# A minibinder against a RelE/StbE family toxin

The target was a bacterial RelE/StbE family addiction module toxin.

Target sequence: MLQIHFSKQFKKDYKKILKNKKVLKRLQEVISILAQNKELDKNCYPHFLKGKYQKYQECHVLPDLLLIYRIDNNKLILYLIRISSHSEIFE

Starting binder: QNEVERILRKKFPPGTIFLYQLLRSMLEEIGDEELERRVSKRVLEFTSEEDAFNYLQQALEEIEENQ

Predicted starting complex, target first:
Amino acid sequence: MLQIHFSKQFKKDYKKILKNKKVLKRLQEVISILAQNKELDKNCYPHFLKGKYQKYQECHVLPDLLLIYRIDNNKLILYLIRISSHSEIFE
Amino acid sequence: QNEVERILRKKFPPGTIFLYQLLRSMLEEIGDEELERRVSKRVLEFTSEEDAFNYLQQALEEIEENQ
């Protein structure tokens, strides 16, 4: 099981979804799979980012809700970077 | 804190552990050791995952409202 590290930005992003229990439970399911170092369902569309962010991955927790994360297999750490809509992340 | 997480892993699914870990991370930033200890003790008392989830989610909300 990977250790979880929460970035400052993830903690800020997370505040926006705290009151939506359905979203929160879906996020927990995705993170549980990632923390076990298991592959996500194809419906999450997990993929590596390009360019200078190529160490980072993104997946869809919901159609318009993206999780940005990075796995360090040497340290066995799952870094949670962002949880936000596509427009908020890339704009 | 490894001891609390070890106990929680035996009682609840990984999602409950995630919320506890997030809550701890926020409390460490605030530096409120007494509240962190109290929450850790309280979460171990739940026998229902849903009750533990609701408690942790409410605790996270309250921290945000007071910040």
């Amino acid at each position: 099981m990977l250790q979880i590290h929460f970035s400052k930005q993830f903690k800020k992003d997370y505040k926006k979804i705290l009151k939506n229990k359905k979203v929160l439970k879906r996020l927990q399911e995705v993170i549980s799979i990632l923390a076990q170092n298991k592959e996500l369902d194809k419906n999450c569309y997990p993929h590596f980012l390009k360019g200078k962010y190529q160490k980072y991955q993104e997946c869809h927790v919901l159609p318009d809700l993206l999780l940005i994360y990075r796995i360090d297999n040497n340290k066995l750490i799952l870094y949670l970077i962002r949880i936000s809509s596509h427009s908020e992340i890339f704009e | 804190q490894n001891e609390v997480e070890r106990i929680l892993r035996k009682k609840f699914p990984p999602g409950t552990i995630f919320l506890y870990q997030l809550l701890r991370s926020m409390l460490e930033e605030i530096g409120d050791e007494e509240l962190e200890r109290r929450v850790s003790k309280r979460v171990l008392e739940f026998t229902s995952e849903e009750d533990a989830f609701n408690y942790l989610q409410q605790a996270l909300e309250e921290i945000e409202e007071n910040q």

Every structure and binding effect described here was predicted by computation, not measured.

## Helix 2 and the hydrophobic patch

Round 1 made Leu19Ala+Glu65Lys in the binder. Leu19, on helix 2, lay against target Leu24 and Gln28; Glu65, on helix 4, had no steady partner. Predicted binding was impaired. Neither new residue held a contact, so losing leucine's packing was the likelier cause.

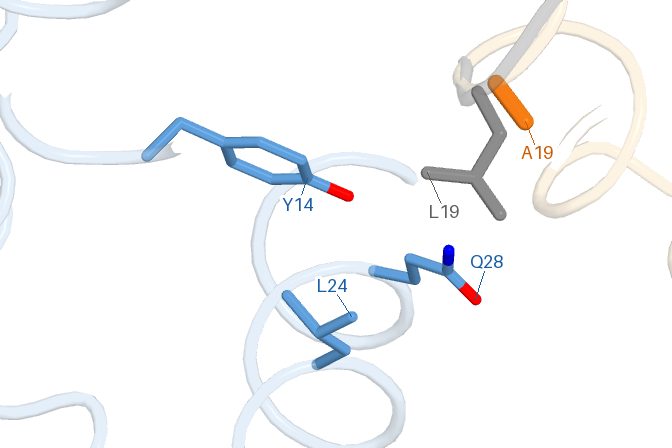
Leu19Ala near target Tyr14, Leu24 and Gln28, with the old side chain gray, the new orange and the target blue. These views use one predicted model apiece and draw its polar contacts as dashes; the discussion ignores those that don't recur across predictions.

Round 2, Leu19Ile+Glu29Met, changed the same leucine and the helix 2 glutamate paired with target Lys11. The prediction was reduced binding. Ile19 only grazed target Tyr14, and Met29 could form no salt bridge; either loss may have mattered.

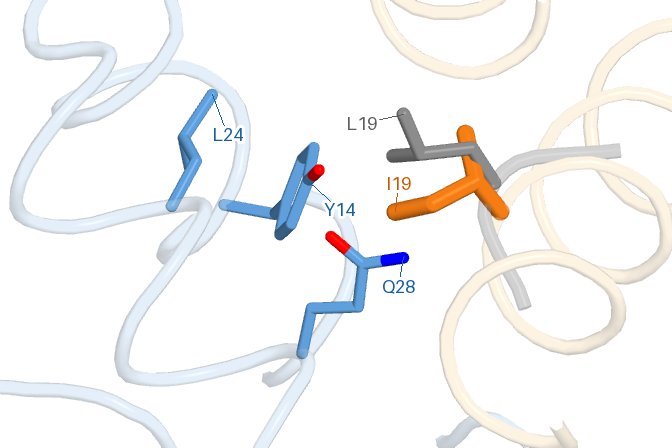
Leu19Ile beside target Tyr14, Leu24 and Gln28.

Round 3 tried Phe18Ile+Leu22Ile on helix 2. Both original residues touched target Phe6 and Tyr14, and Phe18 also reached Phe10, Leu27, Gln28 and Ile31. I read this as a predicted loss. Ile22 kept its partners, while Ile18 met only target Gln28, Ile31 and Ser32. The contacts did not settle which mutation was responsible.

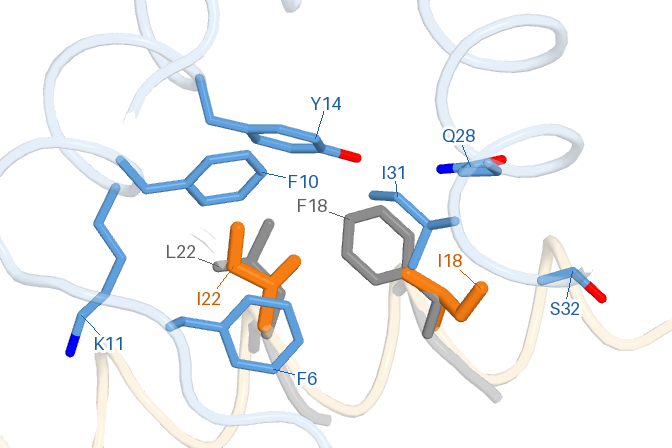
Phe18Ile+Leu22Ile among target Phe6, Phe10, Tyr14 and Ile31.

Round 4 was Gly15Tyr+Leu22Tyr+Met26Gln, all on helix 2. Gly15's backbone hydrogen-bonded to target Gln28, Leu22 met Phe6 and Tyr14, and Met26 met Lys11. This form was computed to perform far worse than the running best. All the replacements made contacts, but binder Leu19 and Phe53 lost target Gln28, suggesting that the tyrosines crowded their neighbors.

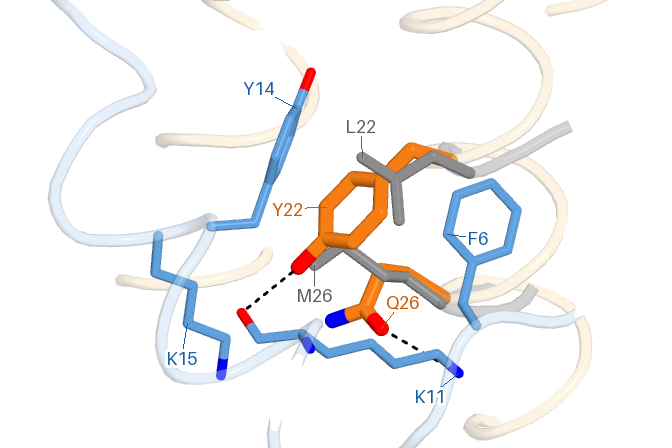
Leu22Tyr+Met26Gln with target Phe6, Lys11 and Tyr14.

Round 5, Pro14Gly+Phe18Val, replaced a loop proline resting on target Ser32 and the phenylalanine in the hydrophobic patch. Modelled association improved, making this the running best. Gly14 hardly touched the target, and Val18 met just Ile31 and Ser32. Sparser contacts did not explain the gain; perhaps a freer loop and smaller side chain let helix 2 sit better.

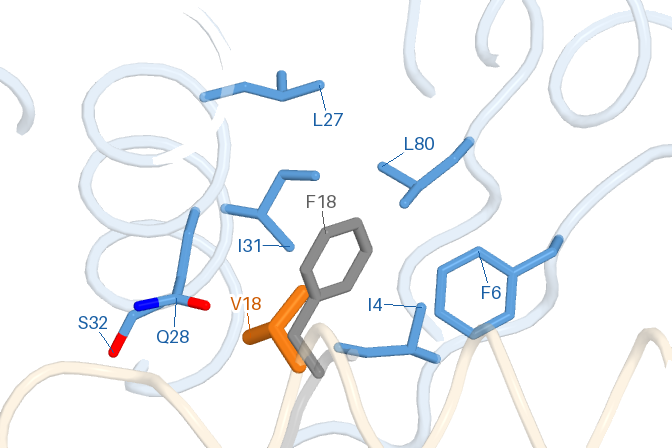
Phe18Val facing target Phe6, Gln28, Ile31 and Ser32.

Round 6 made Gly15Val+Leu19Gln, where Gly15 now skimmed target Gln28 and Ser32 and Leu19 touched Leu24. Predicted binding was badly impaired. Val15 pressed against target Gln28 and Glu29, Gln19 hydrogen-bonded to Tyr14 and Gln28, and binder Phe53 and Gln57 left target Leu24. Bulk at position 15 may have shifted the helices.

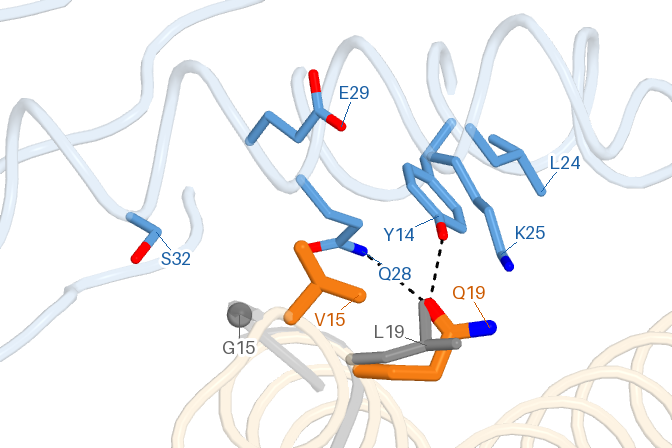
Gly15Val+Leu19Gln near target Tyr14, Leu24, Gln28 and Glu29.

## Helix 4 and the interface edges

Round 7 tried Gln21Leu+Asn54Trp. Gln21, on helix 2, lay on target Phe6; Asn54, on helix 4, hydrogen-bonded to Lys21. The prediction was sharply reduced binding. Leu21 kept Phe6, but Trp54 traded the hydrogen bond for packing, and binder Phe53 lost target Lys21 and Leu24, possibly displaced by the indole.

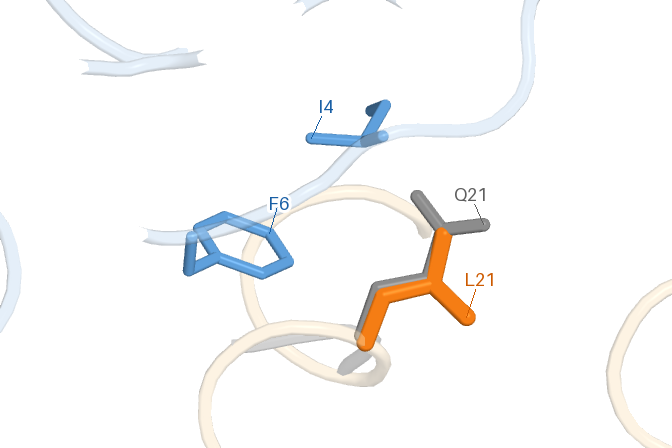
Gln21Leu beside target Ile4 and Phe6.

Round 8, Leu19Gln+Glu29Asp+Glu61Ile, changed residues contacting target Leu24, Lys11 and Leu18, respectively. I saw a predicted gain, and all three were carried forward. Gln19 lay against target Gln28, Asp29 kept the salt bridge, and Ile61 on helix 4 covered Leu18 and Lys19. Isoleucine plausibly suited that nonpolar spot better than glutamate. Gln19's presence here also pointed to Val15 as the trouble in round 6.

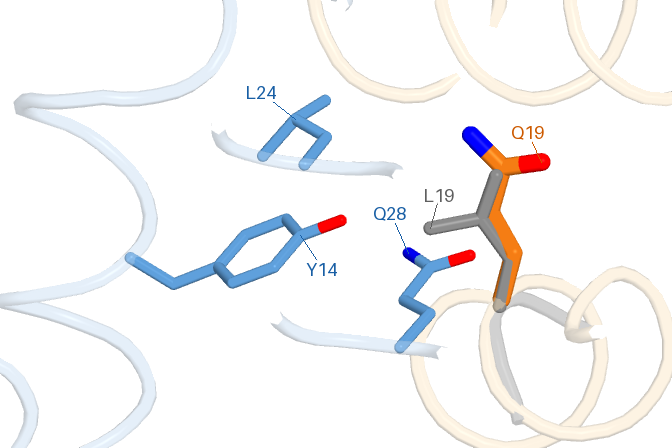
Leu19Gln with target Tyr14, Leu24 and Gln28.

Round 9 made Gln57Arg+Glu64Ala on helix 4. Gln57 hydrogen-bonded to the target's Leu18 backbone and touched Leu24; Glu64 paired with Lys15. Predicted performance was on a par with the running best, which stayed. Arg57 bonded to the backbones of target Leu18 and Lys19, perhaps offsetting both its nearness to positive Lys21 and the salt bridge lost with Ala64.

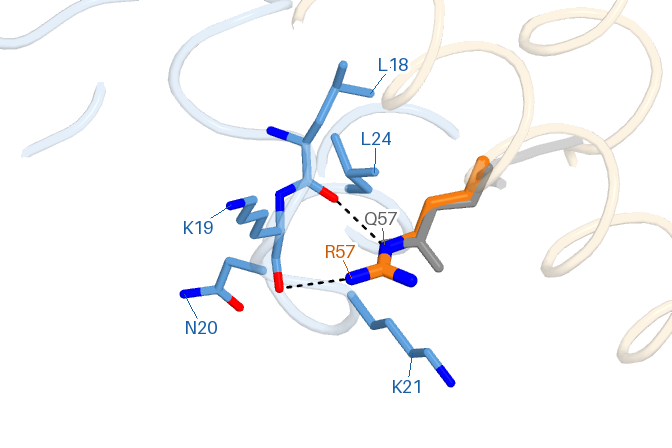
Gln57Arg near target Leu18, Lys19, Lys21 and Leu24.

Round 10 was Arg9Phe+Met26Arg. Arg9, on helix 1, had no stable contact, while Met26 touched target Lys11 and Lys15. Association seemed to improve in the model, and both mutations were kept. Phe9 reached target Met1 and Gln36, and binder Ile17 and Val18 picked up Met1 and Ile4, respectively. Arg26 stayed on target Lys11, close to like-charged Lys15, so I suspected the wider nonpolar footprint helped, though neither mutation was tested alone.

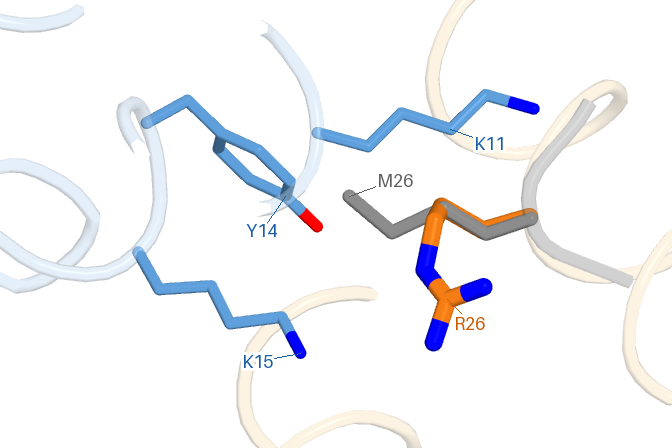
Met26Arg beside target Lys11, Tyr14 and Lys15.

## The central patch and flanking lysines

Round 11 tried Val18Met+Asn54Asp. Val18 sat among target Ile4, Gln28, Ile31 and Ser32, and Asn54 bonded to Lys21. Computed binding was severely impaired. Asp54 gained a salt bridge and Met18 reached target Phe6, but binder Gln19 lost Leu24 and Gln28. The longer methionine may have unseated helix 2.

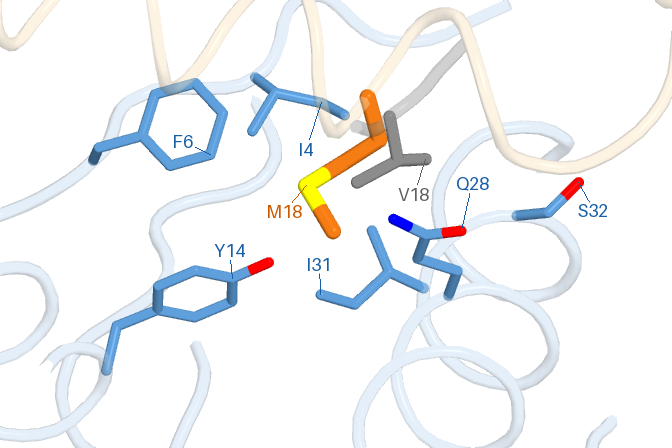
Val18Met among target Ile4, Phe6, Gln28 and Ile31.

Round 12, Gly14Ala+Glu50Gly, altered the loop glycine skimming target Ser32 and a helix 4 glutamate paired with Lys21. The prediction was much weaker binding. Ala14's backbone bonded to Ser32, but Gly50 had no lasting contact. Losing the salt bridge, and putting glycine in a helix, were both plausible costs.

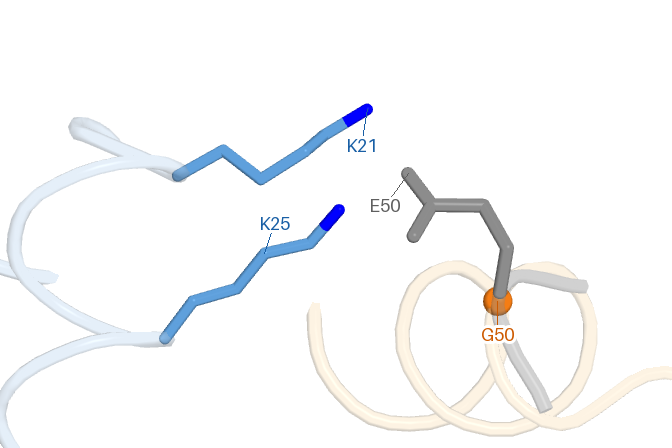
Glu50Gly near target Lys21 and Lys25.

Round 13 made Gly15Pro+Leu22Phe+Phe53Ile. Gly15 brushed target Gln28, Glu29 and Ser32; Leu22 met Phe6 and Tyr14; Phe53, on helix 4, covered Leu24, Lys25 and Gln28. To me this was a predicted loss. Pro15 and Phe22 added packing, but Ile53 scarcely reached Gln28, presumably too short to replace the ring.

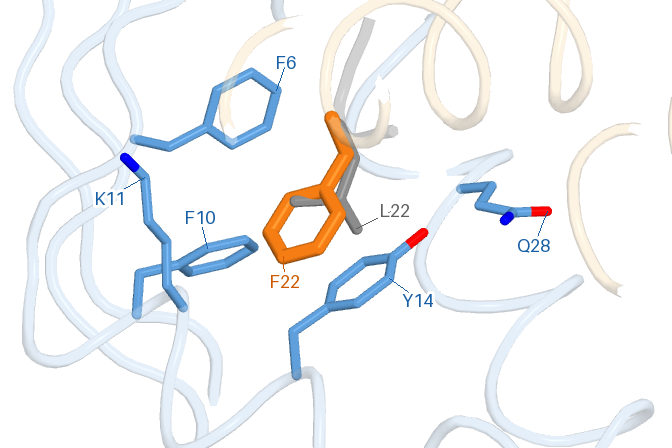
Leu22Phe facing target Phe6, Phe10, Lys11 and Tyr14.

Round 14 was Gln21Leu+Asp29Asn, at residues lying on target Phe6 and paired with Lys11, respectively. It was predicted to perform far below the running best. Leu21 added target Ile4 as binder Val18 lost it, and neutral Asn29 gave up the salt bridge. Charge probably mattered, although Leu21 had also featured in round 7's drop.

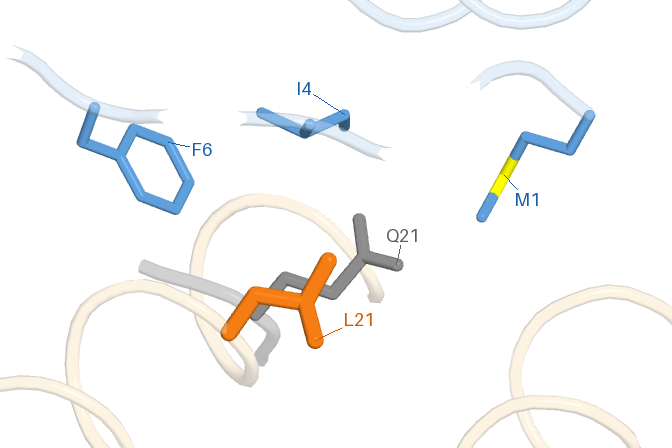
Gln21Leu with target Met1, Ile4 and Phe6.

Round 15 tried Val18Ile+Gln57Leu. Val18 still touched target Ile4, Gln28, Ile31 and Ser32; Gln57 bonded to the Leu18 backbone and lay along Lys21 and Leu24. Modelled association deteriorated. Ile18 lost Ile4 and Ser32, Leu57 could not hydrogen-bond, and binder Phe9 and Ile17 left target Met1. Either the extra methyl or the missing amide could have been responsible.

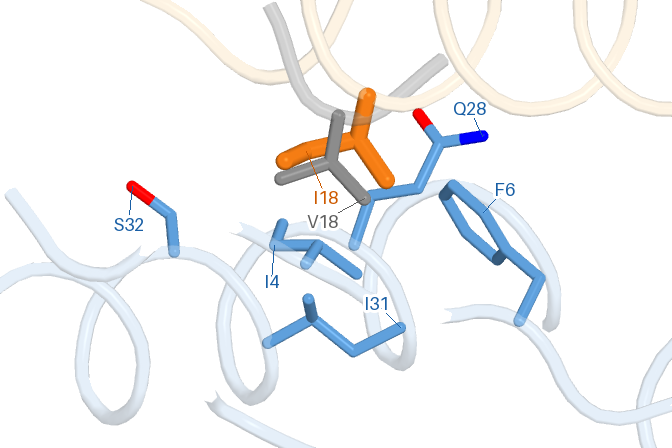
Val18Ile among target Ile4, Gln28, Ile31 and Ser32.

Round 16, Glu50Met+Glu64Asp, replaced the partners of target Lys21 and Lys15; Glu64 also engaged Tyr14 and Leu18. Predicted binding was greatly impaired. Both salt bridges vanished, leaving Met50 unengaged and Asp64 merely resting against Lys15. Position 64 may have needed glutamate's reach to pair, but alanine's tolerance there in round 9 cast more suspicion on Met50.

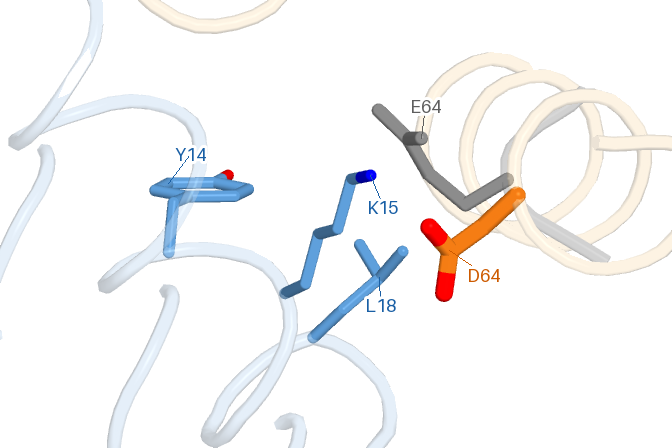
Glu64Asp beside target Tyr14, Lys15 and Leu18.

Round 17 made Ser25Gly+Arg26Lys on helix 2. Ser25 touched target Phe6 and hydrogen-bonded to Lys11, which Arg26 also contacted. The computed result was a steep fall in binding. Neither replacement kept a steady contact. Glycine removed the hydroxyl and may also have loosened the helix.

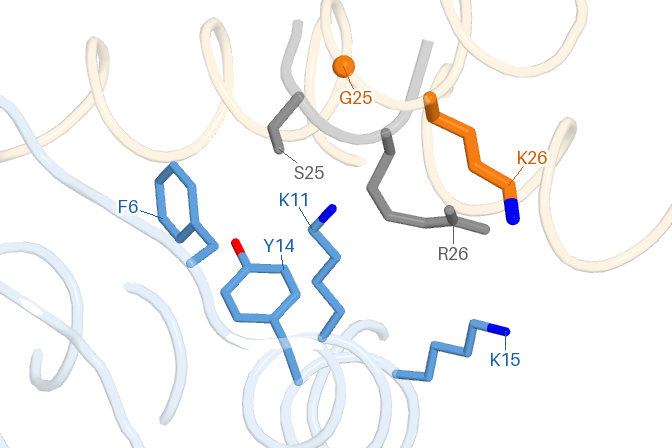
Ser25Gly+Arg26Lys near target Phe6, Lys11 and Lys15.

Round 18 was Gly14Glu+Leu22His, with Gly14 grazing target Ser32 and Leu22 against Phe6 and Tyr14. I read a large predicted loss. Glu14 hovered by target Gln28 and Glu29, while His22 sat among Phe6, Phe10 and Tyr14. Burying a polar ring, or bringing acids together, could have accounted for it.

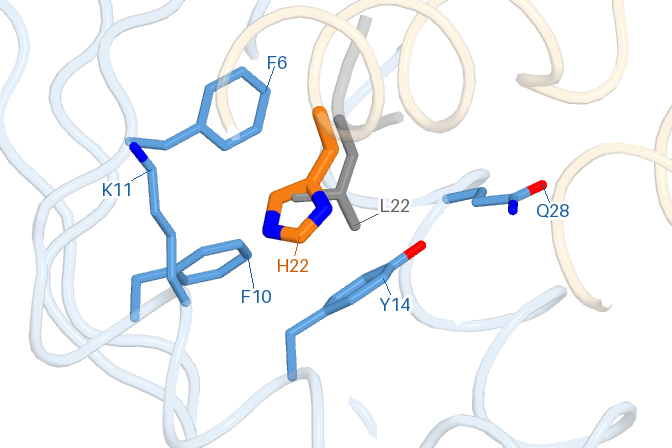
Leu22His facing target Phe6, Phe10 and Tyr14.

Round 19 tried Arg26Trp+Asp29Ile+Ile61Tyr. Arg26 and Asp29 engaged target Lys11, and Ile61 covered Leu18 and Lys19. This form fared far worse than the running best in prediction. Trp26 lay across Lys11 and Lys15, but Ile29 abandoned the salt bridge and Tyr61 kept only Lys19. Added bulk apparently could not replace those interactions.

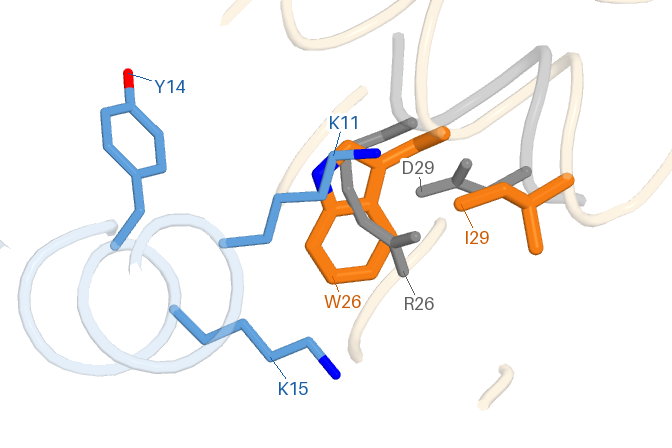
Arg26Trp+Asp29Ile with target Lys11, Tyr14 and Lys15.

## The whole interface

The best design came from round 10 and carried Arg9Phe+Pro14Gly+Phe18Val+Leu19Gln+Met26Arg+Glu29Asp+Glu61Ile. It was predicted to bind far better than the start, through a confidently modelled interface.

Final binder: QNEVERILFKKFPGGTIVQYQLLRSRLEDIGDEELERRVSKRVLEFTSEEDAFNYLQQALIEIEENQ

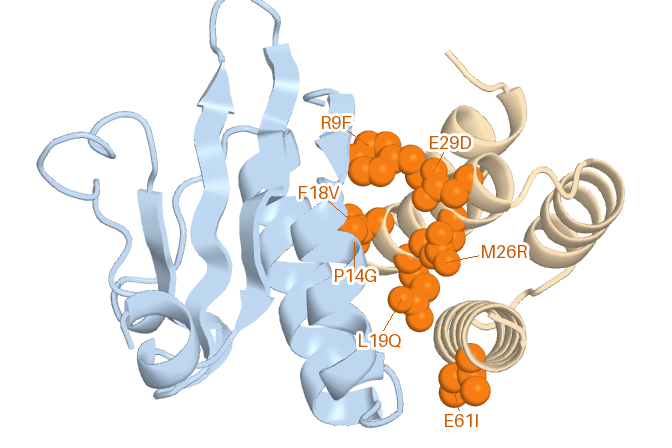
The final complex, with the target pale blue, the binder pale orange and mutated side chains as orange spheres.

Because mutations always came in groups, single-position preferences remained inferences. The predictions favored modest nonpolar side chains in the center: binder Val18 against target Ile4 and Ile31, and Leu22 against Phe6 and Tyr14. Around them they favored broader packing, with binder Phe9 on target Met1, Phe53 on Leu24, and Ile61 on Leu18. They also favored polar partners for the target's lysines: Ser25 and an acid at 29 for Lys11, and Glu50 and Asn54 for Lys21. Binder Gln57 supplied a hydrogen bond to the target backbone, while Glu64's pairing with target Lys15 looked more negotiable.

Predicted binding fell in every variant that replaced binder Gly15, Gln21 or Leu22, enlarged Gly14 or Val18, or removed the charge at 29 or 50. Those were the changes to avoid, even when they brought new contacts.